# Minibinder mutations against a Haloquadratum walsbyi output domain

A tryptophan in a loop, between a strand and a helix, marked one end of the binding site on the halobacterial output domain-containing protein of Haloquadratum walsbyi. The binder was a 68-residue minibinder. All structures and changes in binding described here were computed, and none was measured.

Target sequence: MPSDIDSTDTHPSDSQDMVSSGDTFGVGIHITESDLQFIVHVPSDINSGWTDPTTFQKQIETIVWNHLEKSTILKRLANQYEVGTTVSLGRITLSSDGTVHNISLINVEEL

Starting binder: SSSAREEFARFFRELQEEFTEEMREKRGDPRLKVKVGIRFELDGEADIESFDVEEAFDALAEYFRRKS

The predicted pose of the binder on its target:
């Protein structure tokens, strides 16, 4: 046993199962005169398993727009928000294996 | 090929079409075209911004490799 961890009552089996807590991404929309930008804030402590963004791409498409009912939010943005506005949509917690741990997105009525 | 990337590009094209339709109605301008892009906000680095979704995700993949 290494001297740093030789308390010997530390056992990794229960405290180190393969359950991932995921990474939390902030999502938003920024509007300019002729553009709409989809904003994703990437956490600085992101898990190293994100070496292939394909899972991230699929999750963003499925979760954010299906959850927000994309046509409804697009109508509200087009009609109610002025140029230069960034609208925070919330956060999602994802792991690189495709697991969705949490969705905390606004309702369209909160726009 | 990257068929996942083609699917995501189709997703962004659909967003562009729907948002353009809404803006055309709002402004009464049937010739208006609105582009949809993506921005990744990275702590401590310049943001990744593009109207080409594949370019943005290629840059994000490079960022992920540097963070590993």
């Amino acid at each position: 046993m290494p001297s740093d961890i030789d308390s010997t009552d530390t056992h990794p089996s229960d405290s180190q199962d393969m359950v991932s807590s995921g990474d939390t991404f902030g999502v938003g929309i920024h509007i300019t005169e002729s553009d709409l930008q989809f904003i994703v804030h990437v956490p600085s402590d992101i898990n190293s398993g994100w070496t292939d963004p394909t899972t991230f791409q699929k999750q963003i498409e499925t979760i954010v727009w299906n959850h927000l009912e994309k046509s409804t939010i697009l109508k509200r943005l087009a009609n109610q928000y002025e140029v230069g506005t960034t609208v925070s949509l919330g956060r999602i917690t994802l792991s690189s294996d495709g697991t969705v741990h949490n969705i905390s997105l606004i309702n369209v009525e909160e726009l | 090929s990257s068929s996942a990337r083609e699917e995501f590009a189709r997703f962004f094209r659909e967003l562009q079409e729907e948002f353009t339709e809404e803006m055309r109605e709002k402004r009464g301008d049937p010739r208006l075209k609105v582009k949809v892009g993506i921005r990744f906000e990275l702590d401590g680095e310049a943001d990744i911004e593009s109207f080409d979704v594949e370019e943005a995700f290629d840059a994000l993949a490079e960022y992920f490799r540097r963070k590993s």

In the starting model, the binder's first strand and the loop before it paired with the target backbone from S34 to V42. Its first helix lay along the target's helical surface from Q57 to N79, and its second reached target P53, F56 and the loop tryptophan, W50.

## Trial 1: F19V+F64R

Following F19V+F64R, the complex was predicted to be far less stable than with the starting design. In the binder's first helix, F19 had touched target L36, L74, L77 and A78, whereas valine reached only L36. In the second helix, R64 gave up target W50 and T51 for S48 and a hydrogen bond to the I46 backbone, and the binder shifted. Lost aromatic packing at either position could explain the drop.

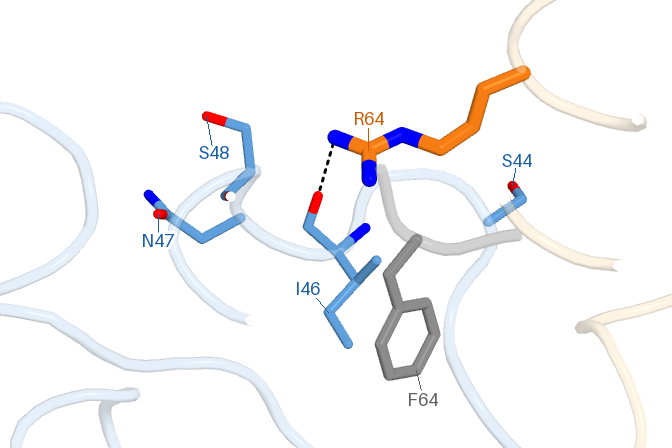
F64R near target I46 and S48, with the old binder laid onto the new pose, the old side chain gray, the new one orange and target residues blue. Each close-up shows one of several predicted models, with close polar atoms joined by dashes; the text counts only contacts that most of the models share.

## Trial 2: E14D+L15H

E14D+L15H seemed to hurt predicted binding. Shortening binder E14 removed the first helix's salt bridge to target K70. Next door, H15 hydrogen-bonded to K70 and still touched target L74, but lost the leucine's contact with W65. The new polar bond probably did not repay these losses.

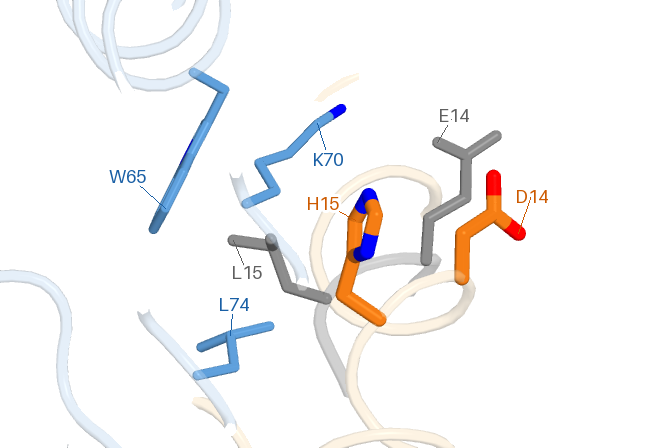
E14D+L15H beside target W65, K70 and L74.

## Trial 3: F8R+I38Y

Checked in silico, F8R+I38Y looked like a wash. Binder F8, in the first helix, had rested against target Q57 and E61; arginine hydrogen-bonded to Q57 but left E61. On the binder strand, I38 had only grazed target F38, while tyrosine packed against it and hydrogen-bonded to E61. Gains and losses may have cancelled, and neither mutation was kept.

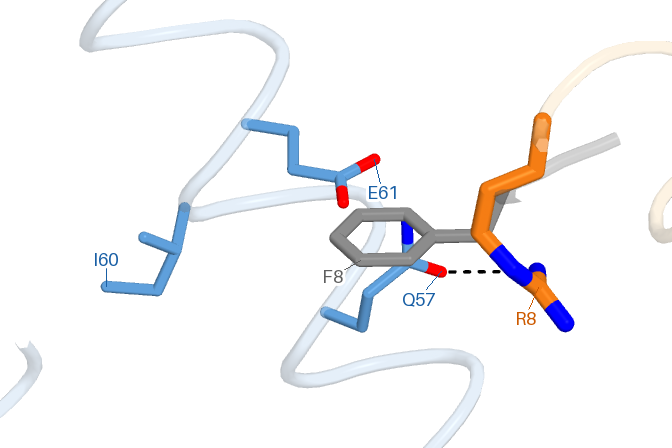
F8R with target Q57, I60 and E61.

## Trial 4: K35D

The K35D variant was predicted to preserve affinity. This binder loop residue held target S34 and L36 through backbone hydrogen bonds, which survived. That probably explained the tolerance, even though the new carboxylate lay near the like charge of the target's own D35.

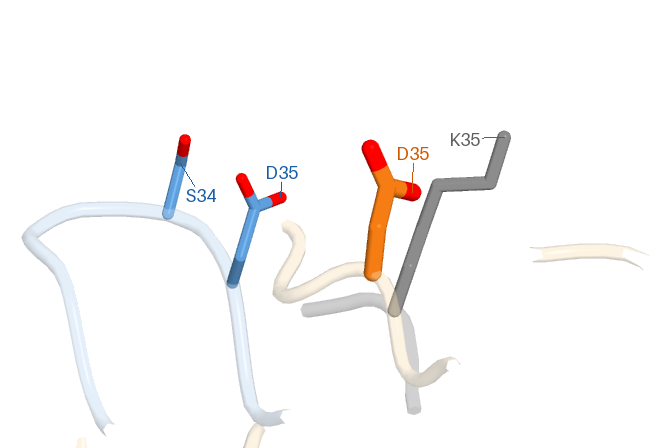
Binder K35D next to target S34 and D35.

## Trial 5: R39V

Modelled binding by the R39V variant resembled that of the starting design. Valine, a good strand former, kept the backbone pairing with target F38 and V40 and the contact with I39, and also touched Q37. The binder strand apparently did not need a positive charge here.

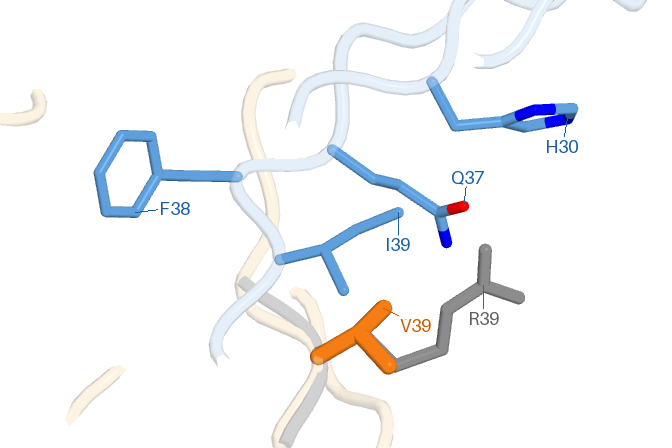
R39V among target H30, Q37, F38 and I39.

## Trial 6: F40V+F64L

Once F40V+F64L was made, the predicted interaction was severely undermined. Binder F40 had extended from the strand to target V40 and F56, but valine hardly reached the target. Binder L64 touched target W50 and P53 while losing I46 and T51. Both replacements were hydrophobic, suggesting that size or ring shape mattered at one or both positions.

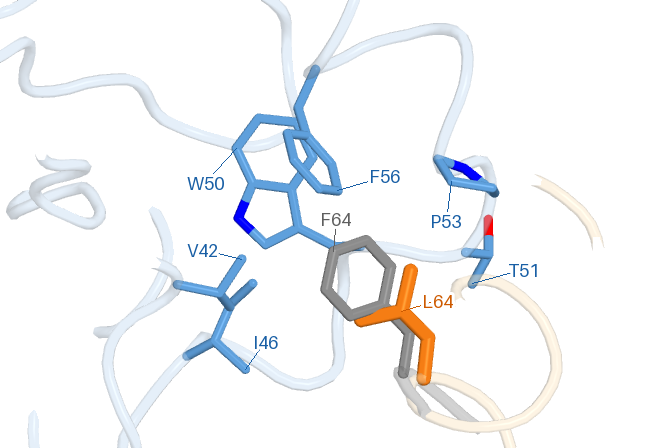
F64L with target I46, W50, T51, P53 and F56.

## Trial 7: R27E+F64Q

Following R27E+F64Q, the complex was expected to be much less stable, and the binder could not be placed reliably. Binder R27, in the first helix, had donated a hydrogen bond to the backbone of target E33, which glutamate could not do. Glutamine replaced the ring beside target I46 and W50 with a polar amide. Either change could have been responsible.

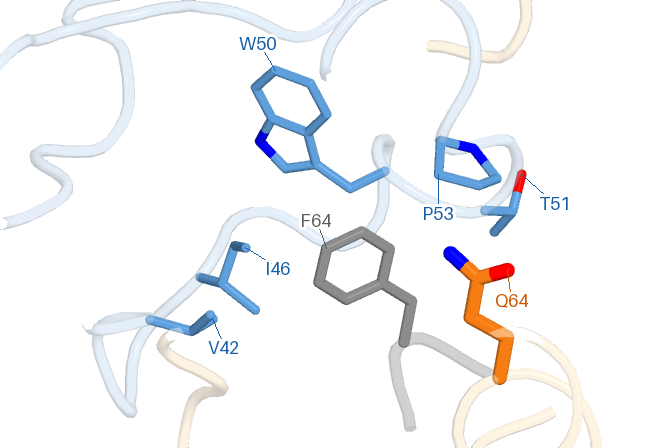
F64Q laid onto the earlier design's pose, near target I46, W50 and T51.

## Trial 8: F19W+K26R

F19W+K26R appeared to help predicted binding, and the pair was carried forward as the best design so far. Binder W19 kept the contacts with target L36, L74, L77 and A78, added I31, and hydrogen-bonded to the S34 backbone. An indole offers both a broad nonpolar face and an NH donor, which plausibly suited this pocket. Farther along the helix, R26 kept the lysine's hydrogen bond to the backbone of target A78 but lost the one to N79.

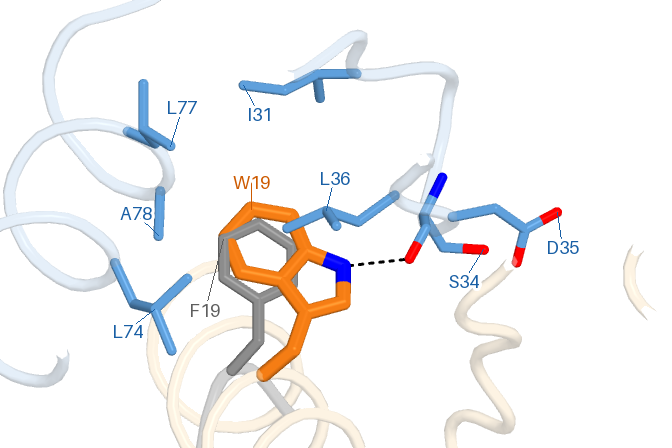
F19W among target I31, S34, L36, L74, L77 and A78.

## Trial 9: W19F+K35R

In the model, W19F+K35R looked like a downgrade from the best design so far. Binder F19 touched the same hydrophobic residues as tryptophan but could not hydrogen-bond to target S34. In the binder loop, R35 gained a salt bridge to target D35, while binder E22 lost its bridge to K75. Since position 35 had earlier tolerated charge reversal, losing the indole was the likelier cause.

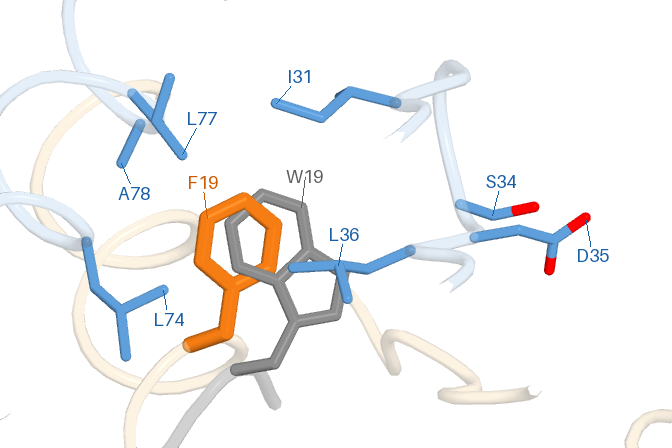
W19F with target I31, S34, L36 and L74.

## Trial 10: V34R+R39S

V34R+R39S was predicted to lower affinity sharply, and no dependable bound arrangement emerged. Binder V34 had rested on target S34 from the loop, and R39 had touched target H30 and I39 and hydrogen-bonded to Q37. Valine had been tolerated at 39, so charge loss alone was an unlikely cause. Serine's weaker packing and strand preference, or arginine's bulk at 34, were more plausible.

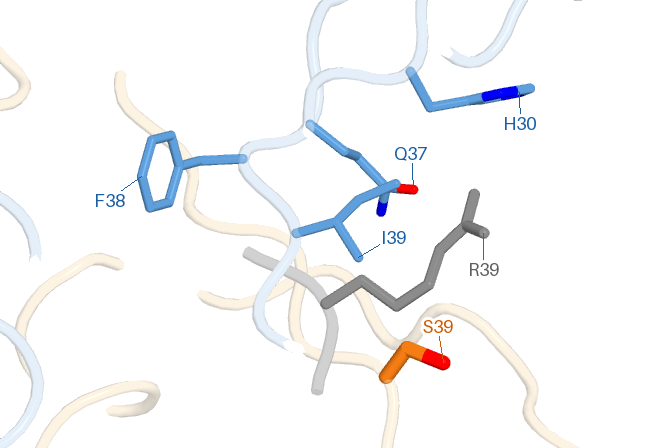
R39S laid onto the earlier design's pose, beside target H30, Q37 and I39.

## Trial 11: R26V

Computed binding by the R26V variant was close to that of the best design so far. Valine still touched target A78 but lost the hydrogen bond to its backbone and the contact with N79. Binder R26 was retained, though this tolerance pointed further toward W19 as the source of the gain in trial 8.

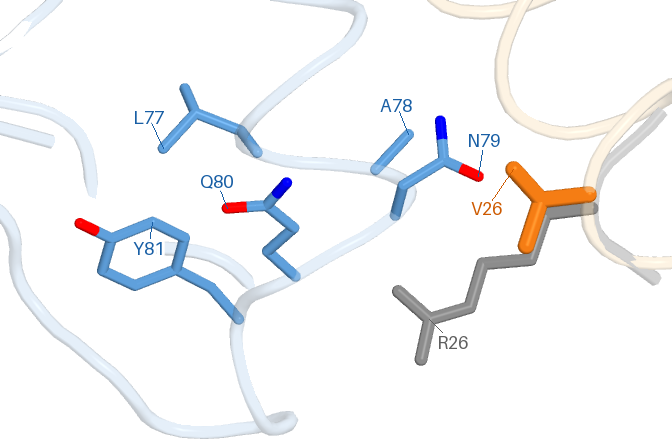
R26V near target L77, A78 and N79.

## Trial 12: E41R

With E41R in place, the predicted interaction was preserved. Like glutamate, arginine lay against target I39 and H41, and the binder strand still paired with V40 and V42. Side-chain packing and backbone geometry seemed to count for more than charge here. The mutation was not kept.

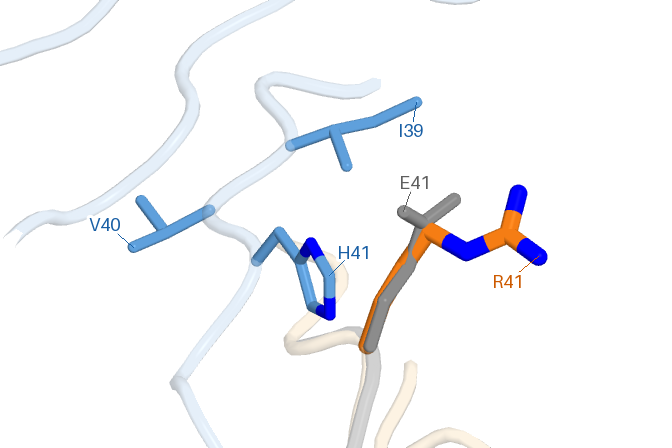
E41R beside target I39, V40 and H41.

## Trial 13: F40T+F51N

After F40T+F51N, the modelled complex was far less stable, with no trustworthy placement of the binder. Binder F40 had covered target V40, F56 and Q57, and F51, in a loop, had covered D35 and Q37. Small polar residues probably could not replace that buried surface, although neither ring was tested alone.

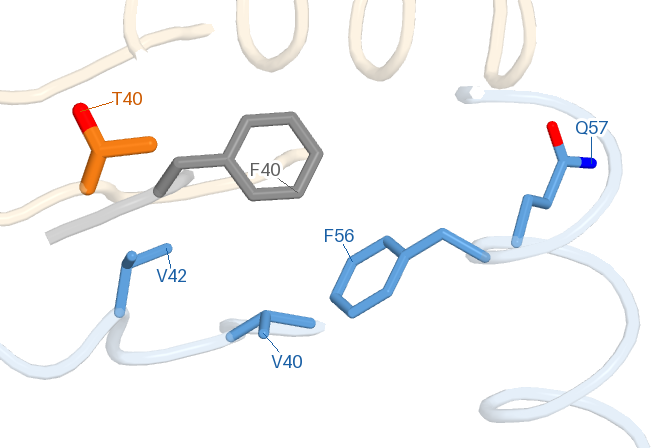
F40T with target V40, V42, F56 and Q57.

## Trial 14: K67Q

K67Q seemed not to matter for predicted binding and was not carried forward. Near the end of the binder's second helix, glutamine stayed against target I46 but lost the lysine's hydrogen bond to the S44 backbone. That peripheral bond apparently contributed little.

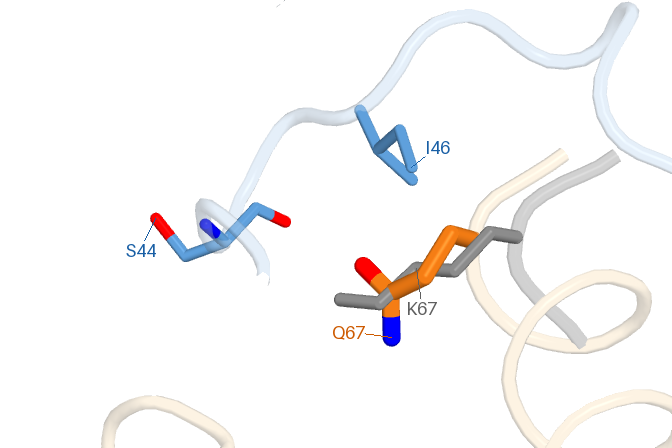
K67Q next to target S44 and I46.

## Trial 15: L15D+F64N

Assessed computationally, L15D+F64N looked like a major downgrade and left the binding mode uncertain. Binder L15 had lain against target K70 and L74, and F64 against I46, W50, T51, P53 and F56. Both mutations put short, water-loving side chains on largely nonpolar surfaces, where burial was likely to be costly.

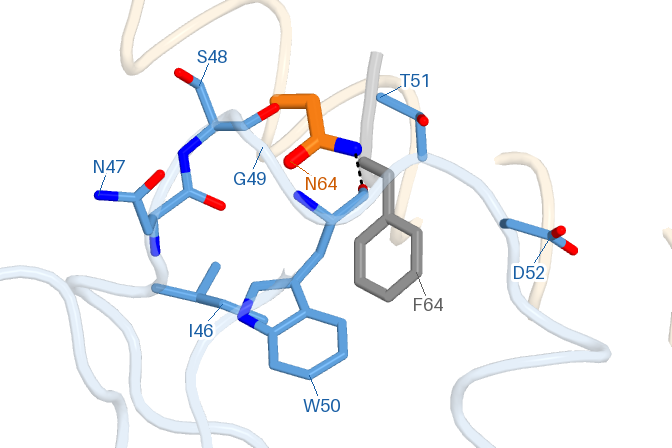
F64N by the target loop containing I46, W50 and T51.

## Trial 16: E41G+A61V

E41G+A61V was computed to be affinity-lowering. Glycine kept the binder strand's backbone bonds but gave up the packing against target I39 and H41, and may have loosened the strand. In the second helix, V61 touched target P53 just as alanine had. The contacts pointed to glycine, though a cost from valine could not be excluded.

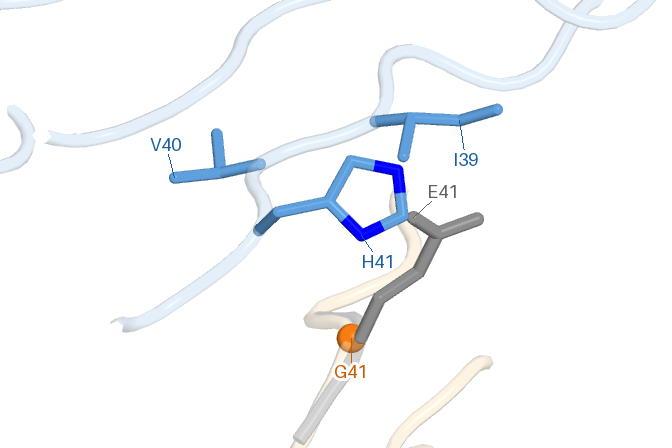
E41G opposite target I39, V40 and H41.

## Trial 17: E41S+D43V

Predicted binding by the E41S+D43V variant trailed far behind that of the best design so far, and its docking was unresolved. Serine offered less surface to target I39 and H41 than binder E41 had. In the following loop, valine could not reproduce the hydrogen bond from binder D43 to target H41. Weakening both approaches to that histidine may have caused the drop.

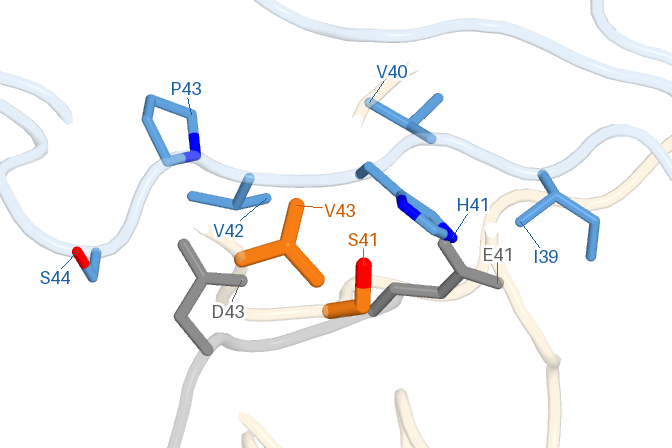
E41S+D43V along target I39, H41 and S44.

## Trial 18: F11E

Once F11E was made, the predicted interaction was strengthened, and this became the best design so far. In the preceding model, binder F11 had touched only target T62. Glutamate instead formed a salt bridge with target K58, suggesting that this part of the first helix gained more from complementary charge than from a ring. Binder R5 also gained a hydrogen bond to target T54, and binder F12 a contact with E61.

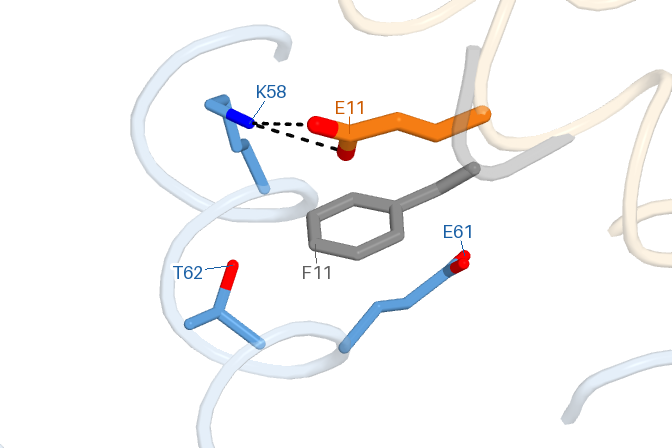
F11E with target K58, E61 and T62.

## Trial 19: L42Y

Following L42Y, the complex was predicted to be less stable, and leucine was retained. Both side chains touched target V42 from the binder strand, so the local contacts did not explain the result. The larger ring may have acted indirectly, since binder R5 lost its bond to target T54, and binder F8 and F12 lost contact with E61.

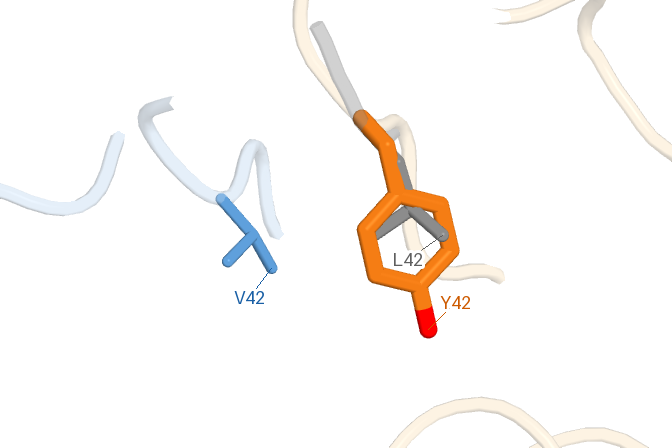
L42Y against target V42.

## The final design: F11E+F19W+K26R

The best design overall came from trial 18. It was predicted to bind far better than the start, and its interface was modelled with confidence.

Final binder: SSSAREEFAREFRELQEEWTEEMRERRGDPRLKVKVGIRFELDGEADIESFDVEEAFDALAEYFRRKS

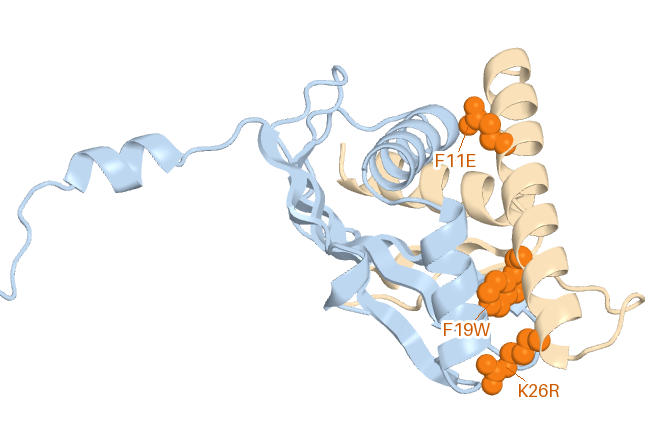
The whole final complex, with the target pale blue, the binder pale orange and the F11E, F19W and K26R side chains as orange spheres.

## What the predictions favored

The predictions favored a binder strand paired with target L36 to V42, flanked by large aromatic side chains. Tryptophan was preferred at binder position 19, where it met a hydrophobic pocket and the backbone of target S34. Phenylalanine remained the choice at binder 40, against target V40, and at 64, beside target W50. Every variant replacing either fared far worse, although each carried a second mutation.

The one gain isolated to a single mutation was glutamate at binder 11, facing target K58. Leucine was favored over tyrosine at binder 42. Paired mutations gave more tentative support for keeping binder E14, L15, V34 and D43, and for side chains at 39 and 41 large enough to pack across the target strand.

Charge seemed flexible at binder 26, 35, 39, 41 and 67. The predictions argued against shrinking the aromatic anchors, putting polar residues at 15, 40 or 64, and placing glycine or serine in the pairing strand.